# Substitutions in a minibinder against a universal stress protein

The surface the binder covers combines a strand near the target's C-terminus, neighbouring helices and adjoining loops. The target is a universal stress protein from Planctomycetota, and the binder has 77 residues.

Target sequence: MRTIKSILYPTDFSEHSQVAIPLALDLAKRYDAELHCLHAVDTTHEYFMQGGTVAPMMAKPLSSEALLEEAHNRMADFVAQHVSQAGNSVLTVVVEGKPFEQVIRYARDKHIDLIVMGTHGHSALASMLLGSVTEKVIHKAPCAVLTIRHPQQVFKTP

Starting binder: QDYSGSTVTLFIPLSLPFEITPNGIKIYNGDRVSFLEVRDEDDDEPDEDYLFILRIDPDSYERNDDLAVFTFDLRPV

A model of the two together, with the target as the first chain:
């Protein structure tokens, strides 16, 4: 019987996205699956923050290389902090583009069997509302998506 | 890892066939078959290898737009 062989974990490095990484690691270990940690760098809005007006000669549309290099460094730090016991079973991926589009494209192109992600990113909303990236991914993914809600503290009783 | 108090939701595109079995959910994607292991909550023969305990009757999963939606509770450890 074929089983889950590839798992995609998209992250924006936020605490909300990090809720899912223990589950992604546990599933990857359970199924002996490749875990792909993906971060998408959206570089498209860096042009017009100089002088309060349009300043095309001050904009560098190709600073994408610097942003990608920084994202690679953040990914390396992220894996070191949160994925230390996974060893060589984790593949890191940094791509340029809109997060939900790159997640969908990657899942299709690499034949990902399961996407594992948090319900929210930086823009967390109350209750069962999904973050904008997560909602778009679940509706457009070429495979199943498993989400996990942020764990709650249980030490509330006086 | 401690999953206490976590809720896990599985979304399956309705374009993908799937089967609910006593031991989990099979998802068909072209010629690939992915099997996500879950335990029925009514099964009192515990297998500590399972990550999830299915709280919802397999016949009562939700259909939402173009998705099948399953909700699992993680058993507190």
């Amino acid at each position: 019987m074929r089983t889950i062989k590839s798992i995609l974990y998209p992250t924006d490095f936020s605490e909300h996205s990090q809720v899912a990484i223990p589950l992604a690691l546990d599933l990857a270990k359970r199924y002996d699956a490749e875990l792909h940690c993906l971060h998408a760098v959206d570089t498209t809005h860096e042009y017009f923050m100089q002088g309060g007006t349009v300043a095309p000669m001050m904009a560098k549309p190709l600073s994408s290389e610097a942003l990608l290099e920084e994202a690679h460094n953040r990914m390396a730090d992220f894996v070191a902090q949160h994925v230390s016991q996974a060893g060589n079973s984790v593949l890191t991926v940094v791509v340029e583009g809109k997060p939900f589009e790159q997640v969908i494209r990657y899942a299709r192109d690499k034949h990902i069997d399961l996407i594992v992600m948090g319900t929210h990113g930086h823009s967390a909303l109350a209750s069962m509302l999904l973050g904008s990236v997560t909602e778009k991914v679940i509706h457009k993914a070429p495979c199943a998506v498993l989400t996990i809600r942020h764990p709650q503290q249980v030490f509330k009783t006086p | 890892q401690d999953y206490s108090g976590s809720t896990v939701t599985l979304f399956i595109p309705l374009s993908l066939p799937f089967e609910i079995t006593p031991n989990g959910i099979k998802i068909y994607n072209g010629d690939r078959v992915s099997f996500l292991e879950v335990r029925d909550e009514d099964d009192d023969e515990p297998d500590e290898d399972y990550l999830f305990i299915l709280r919802i009757d397999p016949d009562s999963y939700e259909r939402n737009d173009d998705l099948a939606v399953f909700t699992f509770d993680l058993r507190p450890v």

All structures and reported effects on binding come from computation, not experiment. Each round makes substitutions in the baseline, the best binder so far, and is compared with it. Since substitutions come in groups, explanations are inferences.

## Round 1: Q1D, F11Y, I12E

Binder Gln1 rests on target Pro22, Phe11 packs against target Ile138 and Thr147, and Ile12 grazes target Ala144. The variant ranks far worse. Tyr11 keeps the old contacts, but Asp1 comes away and binder Tyr3 loses two hydrogen bonds. Added polarity near a hydrophobic patch may be costly.

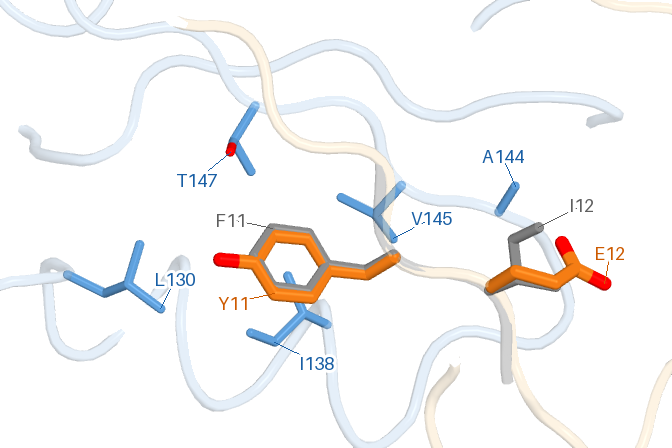
F11Y and I12E near target Ile138, Ala144 and Thr147, with old side chains gray, new ones orange and target residues blue. Dashes in these pictures mark polar contacts in a single prediction; the text goes by what most predictions agree on, which may be fewer bonds.

## Round 2: T7I, T9E, I20V

Binder Thr7 and Thr9 pair through their backbones with target Arg149 and Thr147; Ile20 has no stable contact. The substitutions are predicted to strengthen binding, and all three enter the baseline. Both pairings persist, and Ile7 adds packing on target Arg149 and Pro151, plausibly because its larger nonpolar side chain covers more surface.

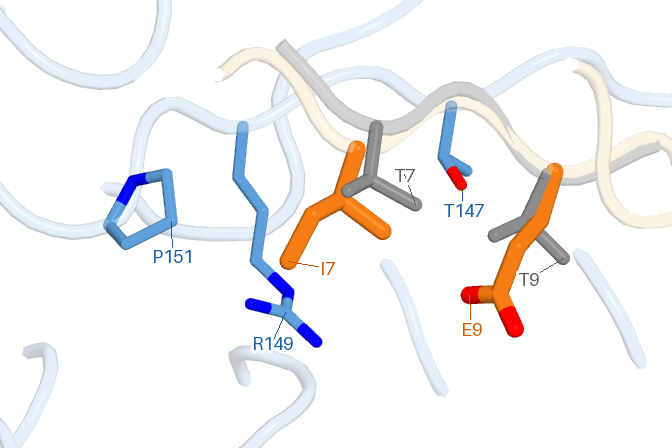
T7I and T9E beside target Thr147, Arg149 and Pro151.

## Round 3: L10M, F11L, F52Y

Binder Leu10 and Phe52 both touch target Leu146, Phe52 also meets target Leu23 and Leu27, and Phe11 lies on target Ile138. This combination ranks worse. Met10 and Leu11 stay in contact, but Tyr52 disengages, perhaps because its hydroxyl suits the leucine cluster poorly.

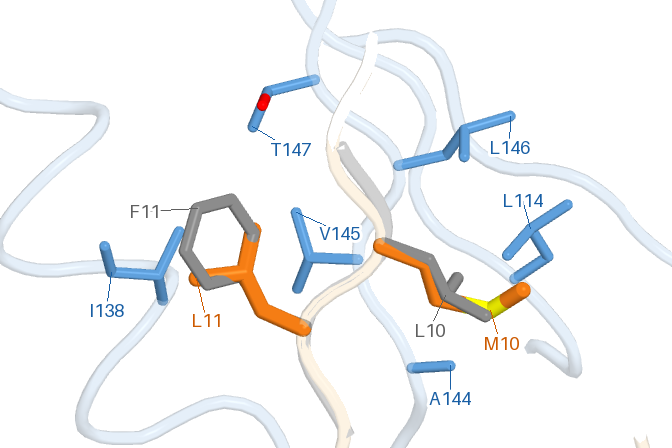
F11L and L10M with target Ile138, Ala144, Leu146 and Thr147.

## Round 4: F11Q, V33M, E37W

Binder Phe11 covers target Ile138, Val33 brushes the target's N-terminus, and Glu37 forms a salt bridge with target Arg30. Predicted binding weakens. Gln11 hydrogen-bonds to target Thr147 and Met33 reaches target Met1, while Trp37 trades the salt bridge for packing. These gains apparently cannot replace the phenyl ring and charge pair.

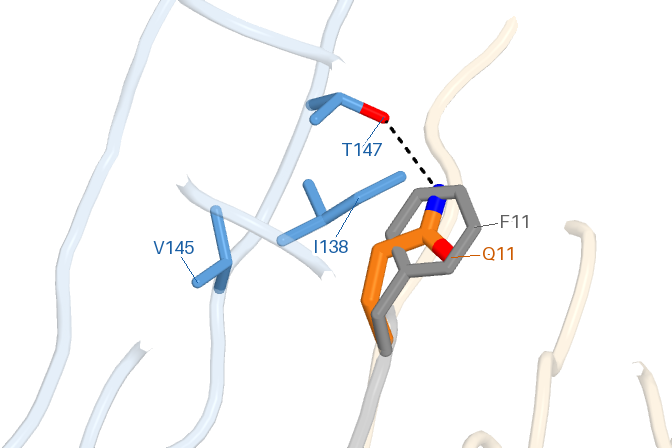
F11Q with target Ile138, Val145 and Thr147.

## Round 5: I7V, V33W, F35W

Binder Ile7 packs on target Arg149 and Pro151, while Val33 and Phe35 skim the target's N-terminal loop. The set is predicted to be tolerated, without displacing the baseline. Val7 loses target Pro151, but Trp35 gains packing on target Met1 and a backbone bond to target Arg2. Gains and losses may cancel.

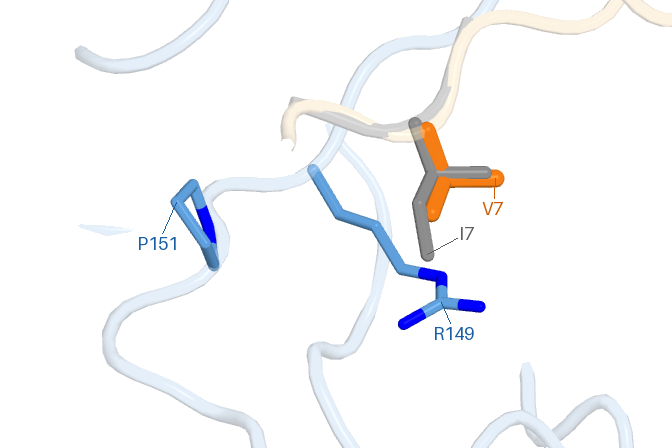
I7V beside target Arg149 and Pro151.

## Round 6: E9Q, F35M, D65T

Binder Glu9 pairs with the backbone of target Thr147, Phe35 grazes target Tyr31, and Asp65 just reaches target His139. The design ranks worse. The pairing survives, Thr65 comes away, and binder Phe52 leaves target Leu146. Such small changes offer no clear explanation.

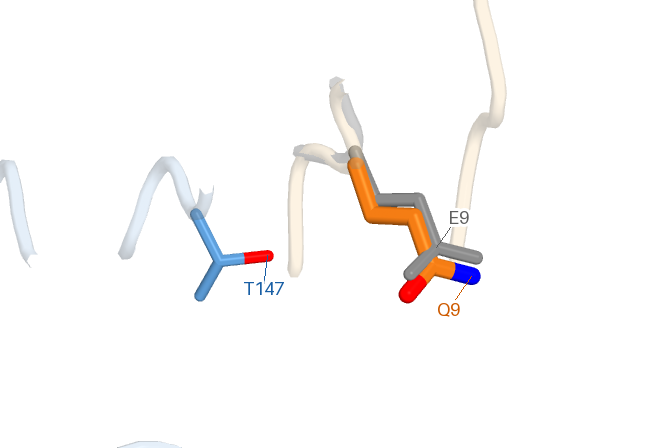
E9Q beside target Thr147.

## Round 7: L10Q, N29G, V33E

Binder Leu10 sits on target Leu146, Asn29 hydrogen-bonds to the backbone of target Pro142, and Val33 makes only glancing contact. The group is predicted to be severely damaging. The binder shifts, and Gly29, lacking a side chain, loses the hydrogen bond. Gln10 still touches target Leu146, where a polar amide is probably unwelcome.

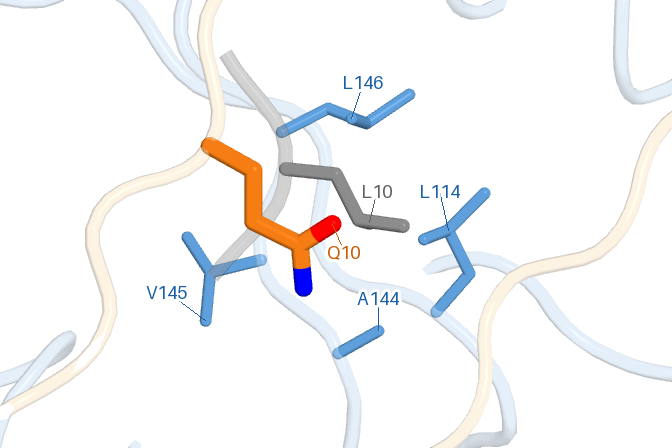
L10Q among target Leu114, Ala144, Val145 and Leu146.

## Round 8: P13I, L51E, F52W

Binder Pro13 packs on target Cys143, while Leu51 and Phe52 share target Leu23 and Leu27. The result ranks worse. Trp52 hydrogen-bonds to target Asp26, but no longer touches target Leu146; Ile13 leaves target Cys143 and Glu51 disengages. Lost nonpolar packing may outweigh the new bond.

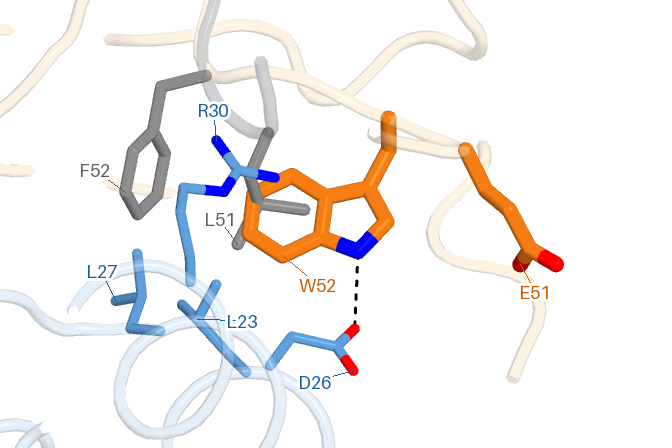
F52W and L51E near target Leu23, Asp26, Leu27 and Arg30, with the old binder laid onto the new pose.

## Round 9: P46V, I53E, R55Y

Binder Pro46, Ile53 and Arg55 have no lasting contact with the target. Replacing them is predicted to be advantageous, and the baseline takes all three. Glu53 forms a salt bridge with target Arg30, the likeliest contributor, since Val46 and Tyr55 remain off the interface. Binder Tyr3 also moves its hydrogen bond to the backbone of target Val19.

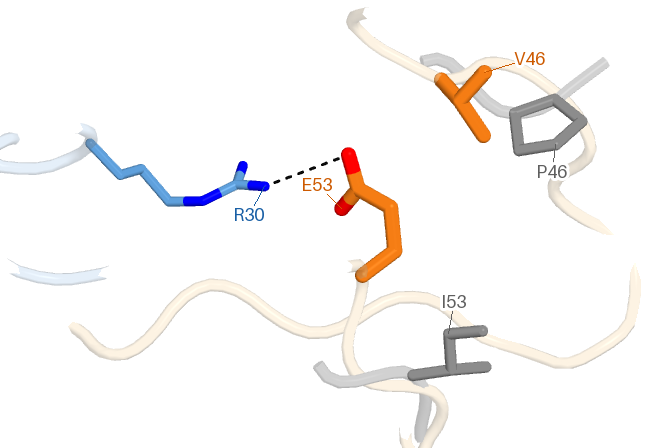
I53E and P46V with target Arg30, the old binder laid onto the new pose.

## Round 10: F11L, S34L, L51N

Binder Phe11 packs on target Ile138 and Thr147, Ser34 on target Ile4, and Leu51 now on target Asp26. The changes are predicted to weaken binding. Leu34 additionally reaches target Leu114, while Asn51 keeps only a backbone bond. Leu11 retains its partners but may fill the space less well than a phenyl ring.

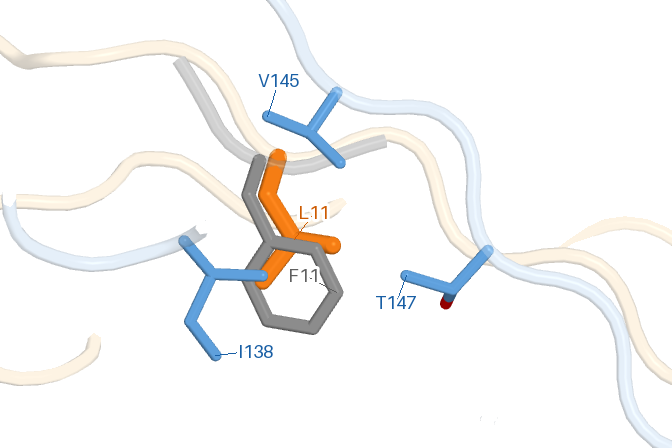
F11L with target Ile138, Val145 and Thr147.

## Round 11: L16F, F35Q, L67P

Binder Leu16 touches target Cys143, Phe35 target Met1, and Leu67 target Ile138 and His139. This variant ranks worse. Phe16 adds target Pro142, but Gln35 loses target Met1 and Pro67 loses target His139, suggesting a net loss of useful packing.

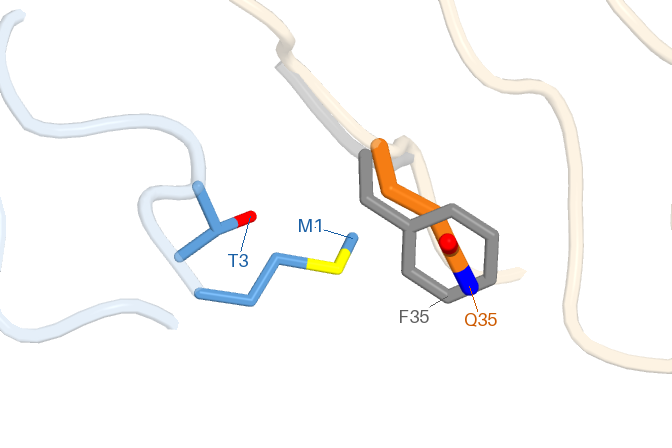
F35Q near target Met1 and Thr3.

## Round 12: F35I, L36R, L51M

Binder Phe35, Leu36 and Leu51 lie against target Met1, Tyr31 and Asp26, respectively. The ranking is far worse. Ile35 still packs and Met51 keeps its backbone bond, but Arg36 hardly reaches target Tyr31, and binder Glu37 loses its salt bridge. A charge among nonpolar neighbours may unsettle this strand.

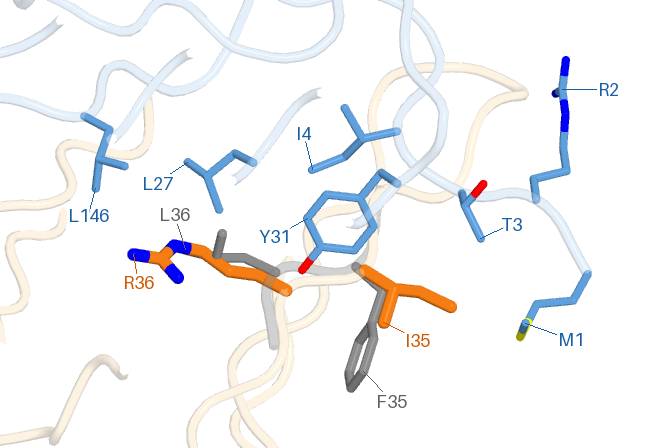
F35I and L36R near target Met1, Leu27, Tyr31 and Leu146.

## Round 13: S6F, L36N, L51I

Binder Ser6 contacts target Ile148, Leu36 target Tyr31, and Leu51 target Asp26. Predicted binding weakens sharply. Phe6 spreads across target Val19 and Ile148 through Pro151, yet Asn36 and Ile51 make only backbone bonds, and binder Arg32 leaves target His111. As in round 12, losing the nonpolar side chain at binder position 36 is a plausible cause.

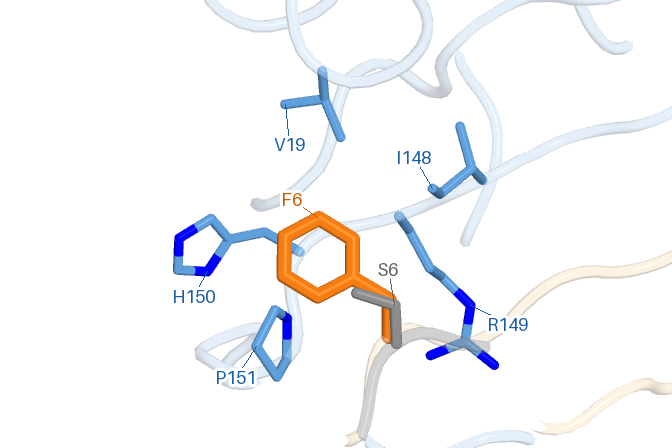
S6F with target Val19, Ile148, His150 and Pro151.

## Round 14: I7V, D49E, F52E

Binder Ile7 packs on target Arg149, Asp49 has a backbone hydrogen bond with target Lys29, and Phe52 covers target Pro22, Leu23 and Asp26. The trio is predicted to be damaging. Val7 holds its contacts, Glu49 loses its bond, and Glu52 gives up all packing. A carboxylate probably suits neither the nonpolar patch nor the acidic target Asp26.

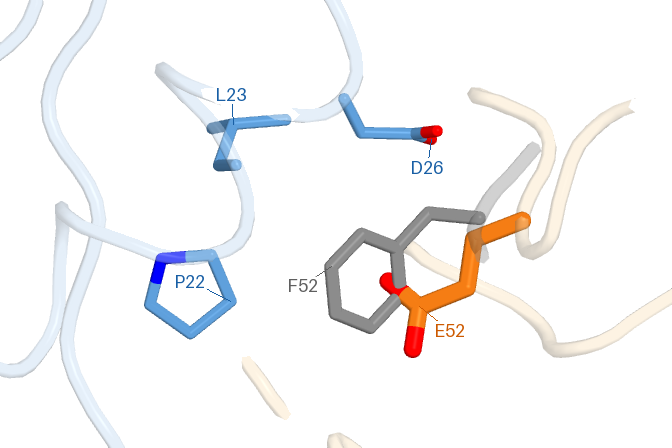
F52E beside target Pro22, Leu23 and Asp26.

## Round 15: S6Y, E9T, L51E

Binder Ser6 touches target Ile148, Glu9 pairs with target Thr147, and Leu51 rests on target Asp26. The variant ranks about level, and the baseline stays. Thr9 and Glu51 preserve their contacts, while Tyr6 adds target Val19, Arg149 and His150 with no net benefit. This makes an aromatic ring at binder position 6 an unlikely sole cause of the drop in round 13.

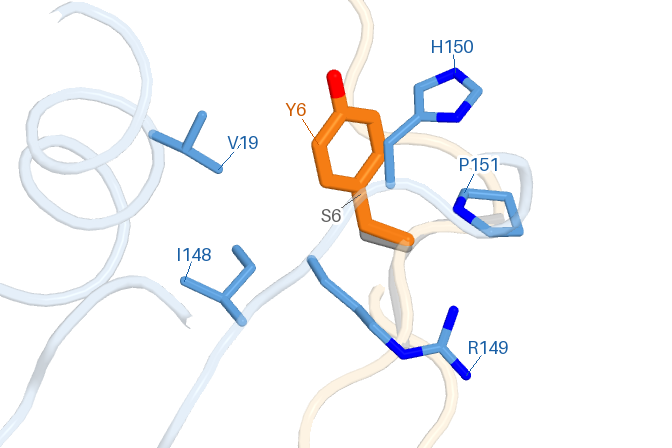
S6Y with target Val19, Ile148, Arg149 and His150.

## Round 16: G5W, Y50L, L74V

Binder Gly5 grazes target Pro151, Tyr50 packs on target Lys29 and Arg30, and Leu74 brushes target Leu23 and Ile148. Binding is predicted to weaken. Leu50 adds target Asp26, Trp5 gains nothing, and Val74 withdraws. Binder Tyr3 loses target Val19 and Pro22, perhaps because replacing a flexible glycine reshapes its loop.

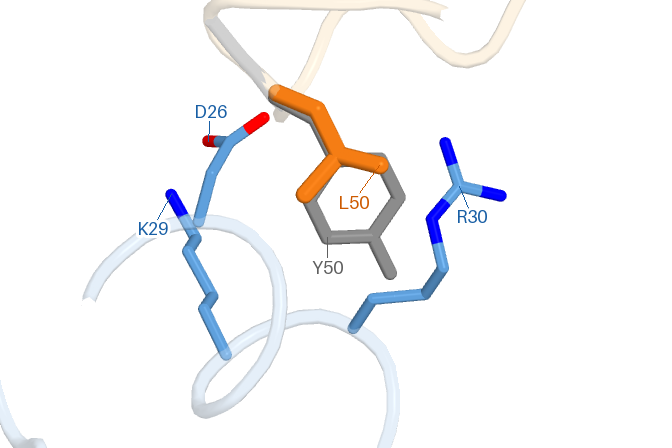
Y50L with target Asp26, Lys29 and Arg30.

## Round 17: I7T, E9T, E37P

Binder Ile7 packs on target Arg149, Glu9 pairs with target Thr147, and Glu37 engages target Arg30 and Tyr31. The design ranks worse. Strand pairing persists, but Thr7 stops packing, and Pro37, with no charge or backbone NH, loses both the salt bridge and the hydrogen bond to target Tyr31. Either position could account for the decline.

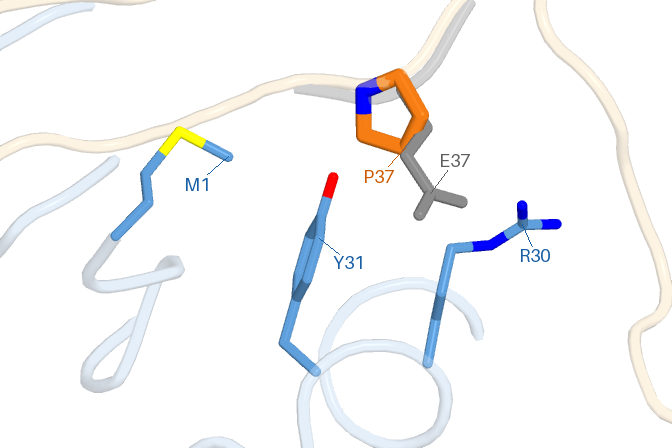
E37P near target Met1, Arg30 and Tyr31.

## Round 18: L10N, D49E, L74E

Binder Leu10 packs on target Leu146, Asp49 bonds with target Lys29, and Leu74 lightly touches target Leu23 and Ile148. This set ranks far worse. The complex cannot be modelled with confidence, so new contacts are unknown. Making two leucines polar may disrupt the hydrophobic face or the binder's own fold.

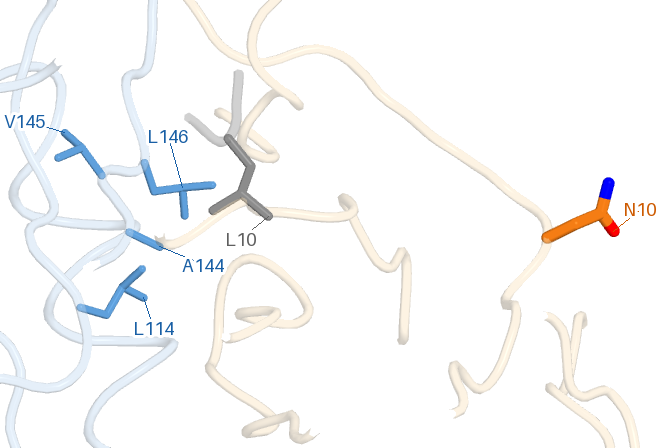
L10N near target Leu114, Ala144 and Leu146, with the variant laid onto the earlier design's pose.

## Round 19: Y3W, F35V, E53R

Binder Tyr3 hydrogen-bonds to target Val19 and packs on it and target Pro22, Ile148 and His150. Binder Phe35 touches target Met1, and Glu53 pairs with target Arg30. The substitutions are predicted to be damaging. Val35 keeps its contacts, but Trp3 retains only target Pro22 and Ile148, and Arg53 loses the salt bridge. The missing hydroxyl and reversed charge may both contribute.

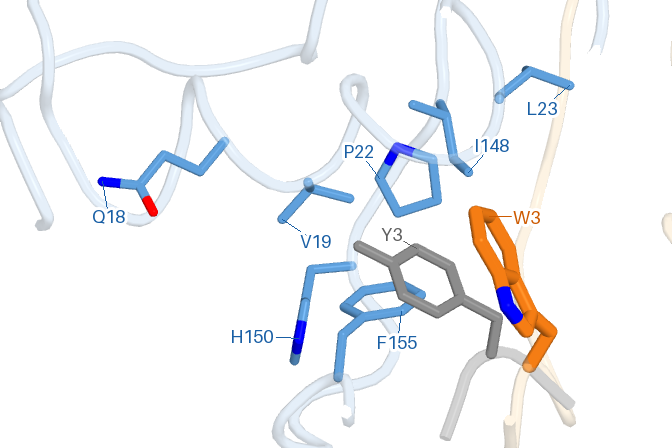
Y3W among target Val19, Pro22, Ile148 and His150.

## The final design and what the target wants

The best design is that of round 9, carrying T7I, T9E, I20V, P46V, I53E and R55Y. It ranks better than the start, and its interface is modelled with confidence.

Final binder: QDYSGSIVELFIPLSLPFEVTPNGIKIYNGDRVSFLEVRDEDDDEVDEDYLFELYIDPDSYERNDDLAVFTFDLRPV

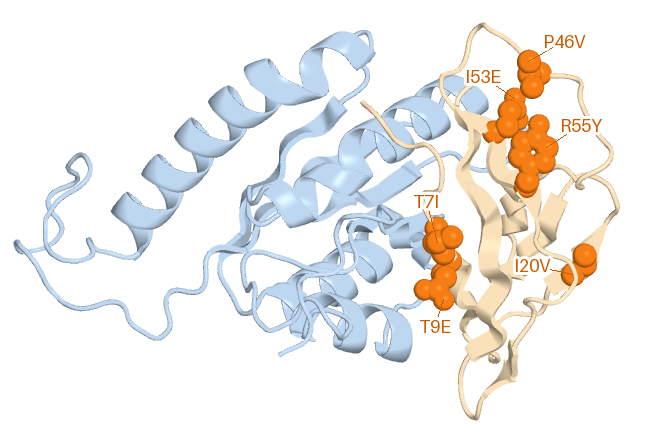
The final complex, with the target pale blue, the binder pale orange and side chains that differ from the start as orange spheres.

The predictions favor a binder strand whose positions 7, 9 and 11 pair with the backbones of target Arg149, Thr147 and Val145. Nonpolar side chains accompany that pairing: binder Ile7 on target Arg149, Val8 and Leu10 on target Leu146, and Phe11 on target Ile138. Against the target's helices, they favor binder Tyr3 at target Val19, Phe52 at target Leu23 and Leu36 at target Tyr31. Acidic side chains at binder positions 37 and 53 complement target Arg30, while binder Asn29 and Arg32 supply polar contacts to target Pro142 and Asp113.

The predictions most strongly disfavor designs with polar or charged residues at binder positions 10 and 36. Every variant replacing binder Phe11, Phe52 or Glu37 also ranks worse, though none isolates a single substitution. Extra bulk at binder positions 6, 33 and 35 brings no net gain in the combinations tried, so the predictions favor preserving matched packing and charge pairs over simply touching more of the target.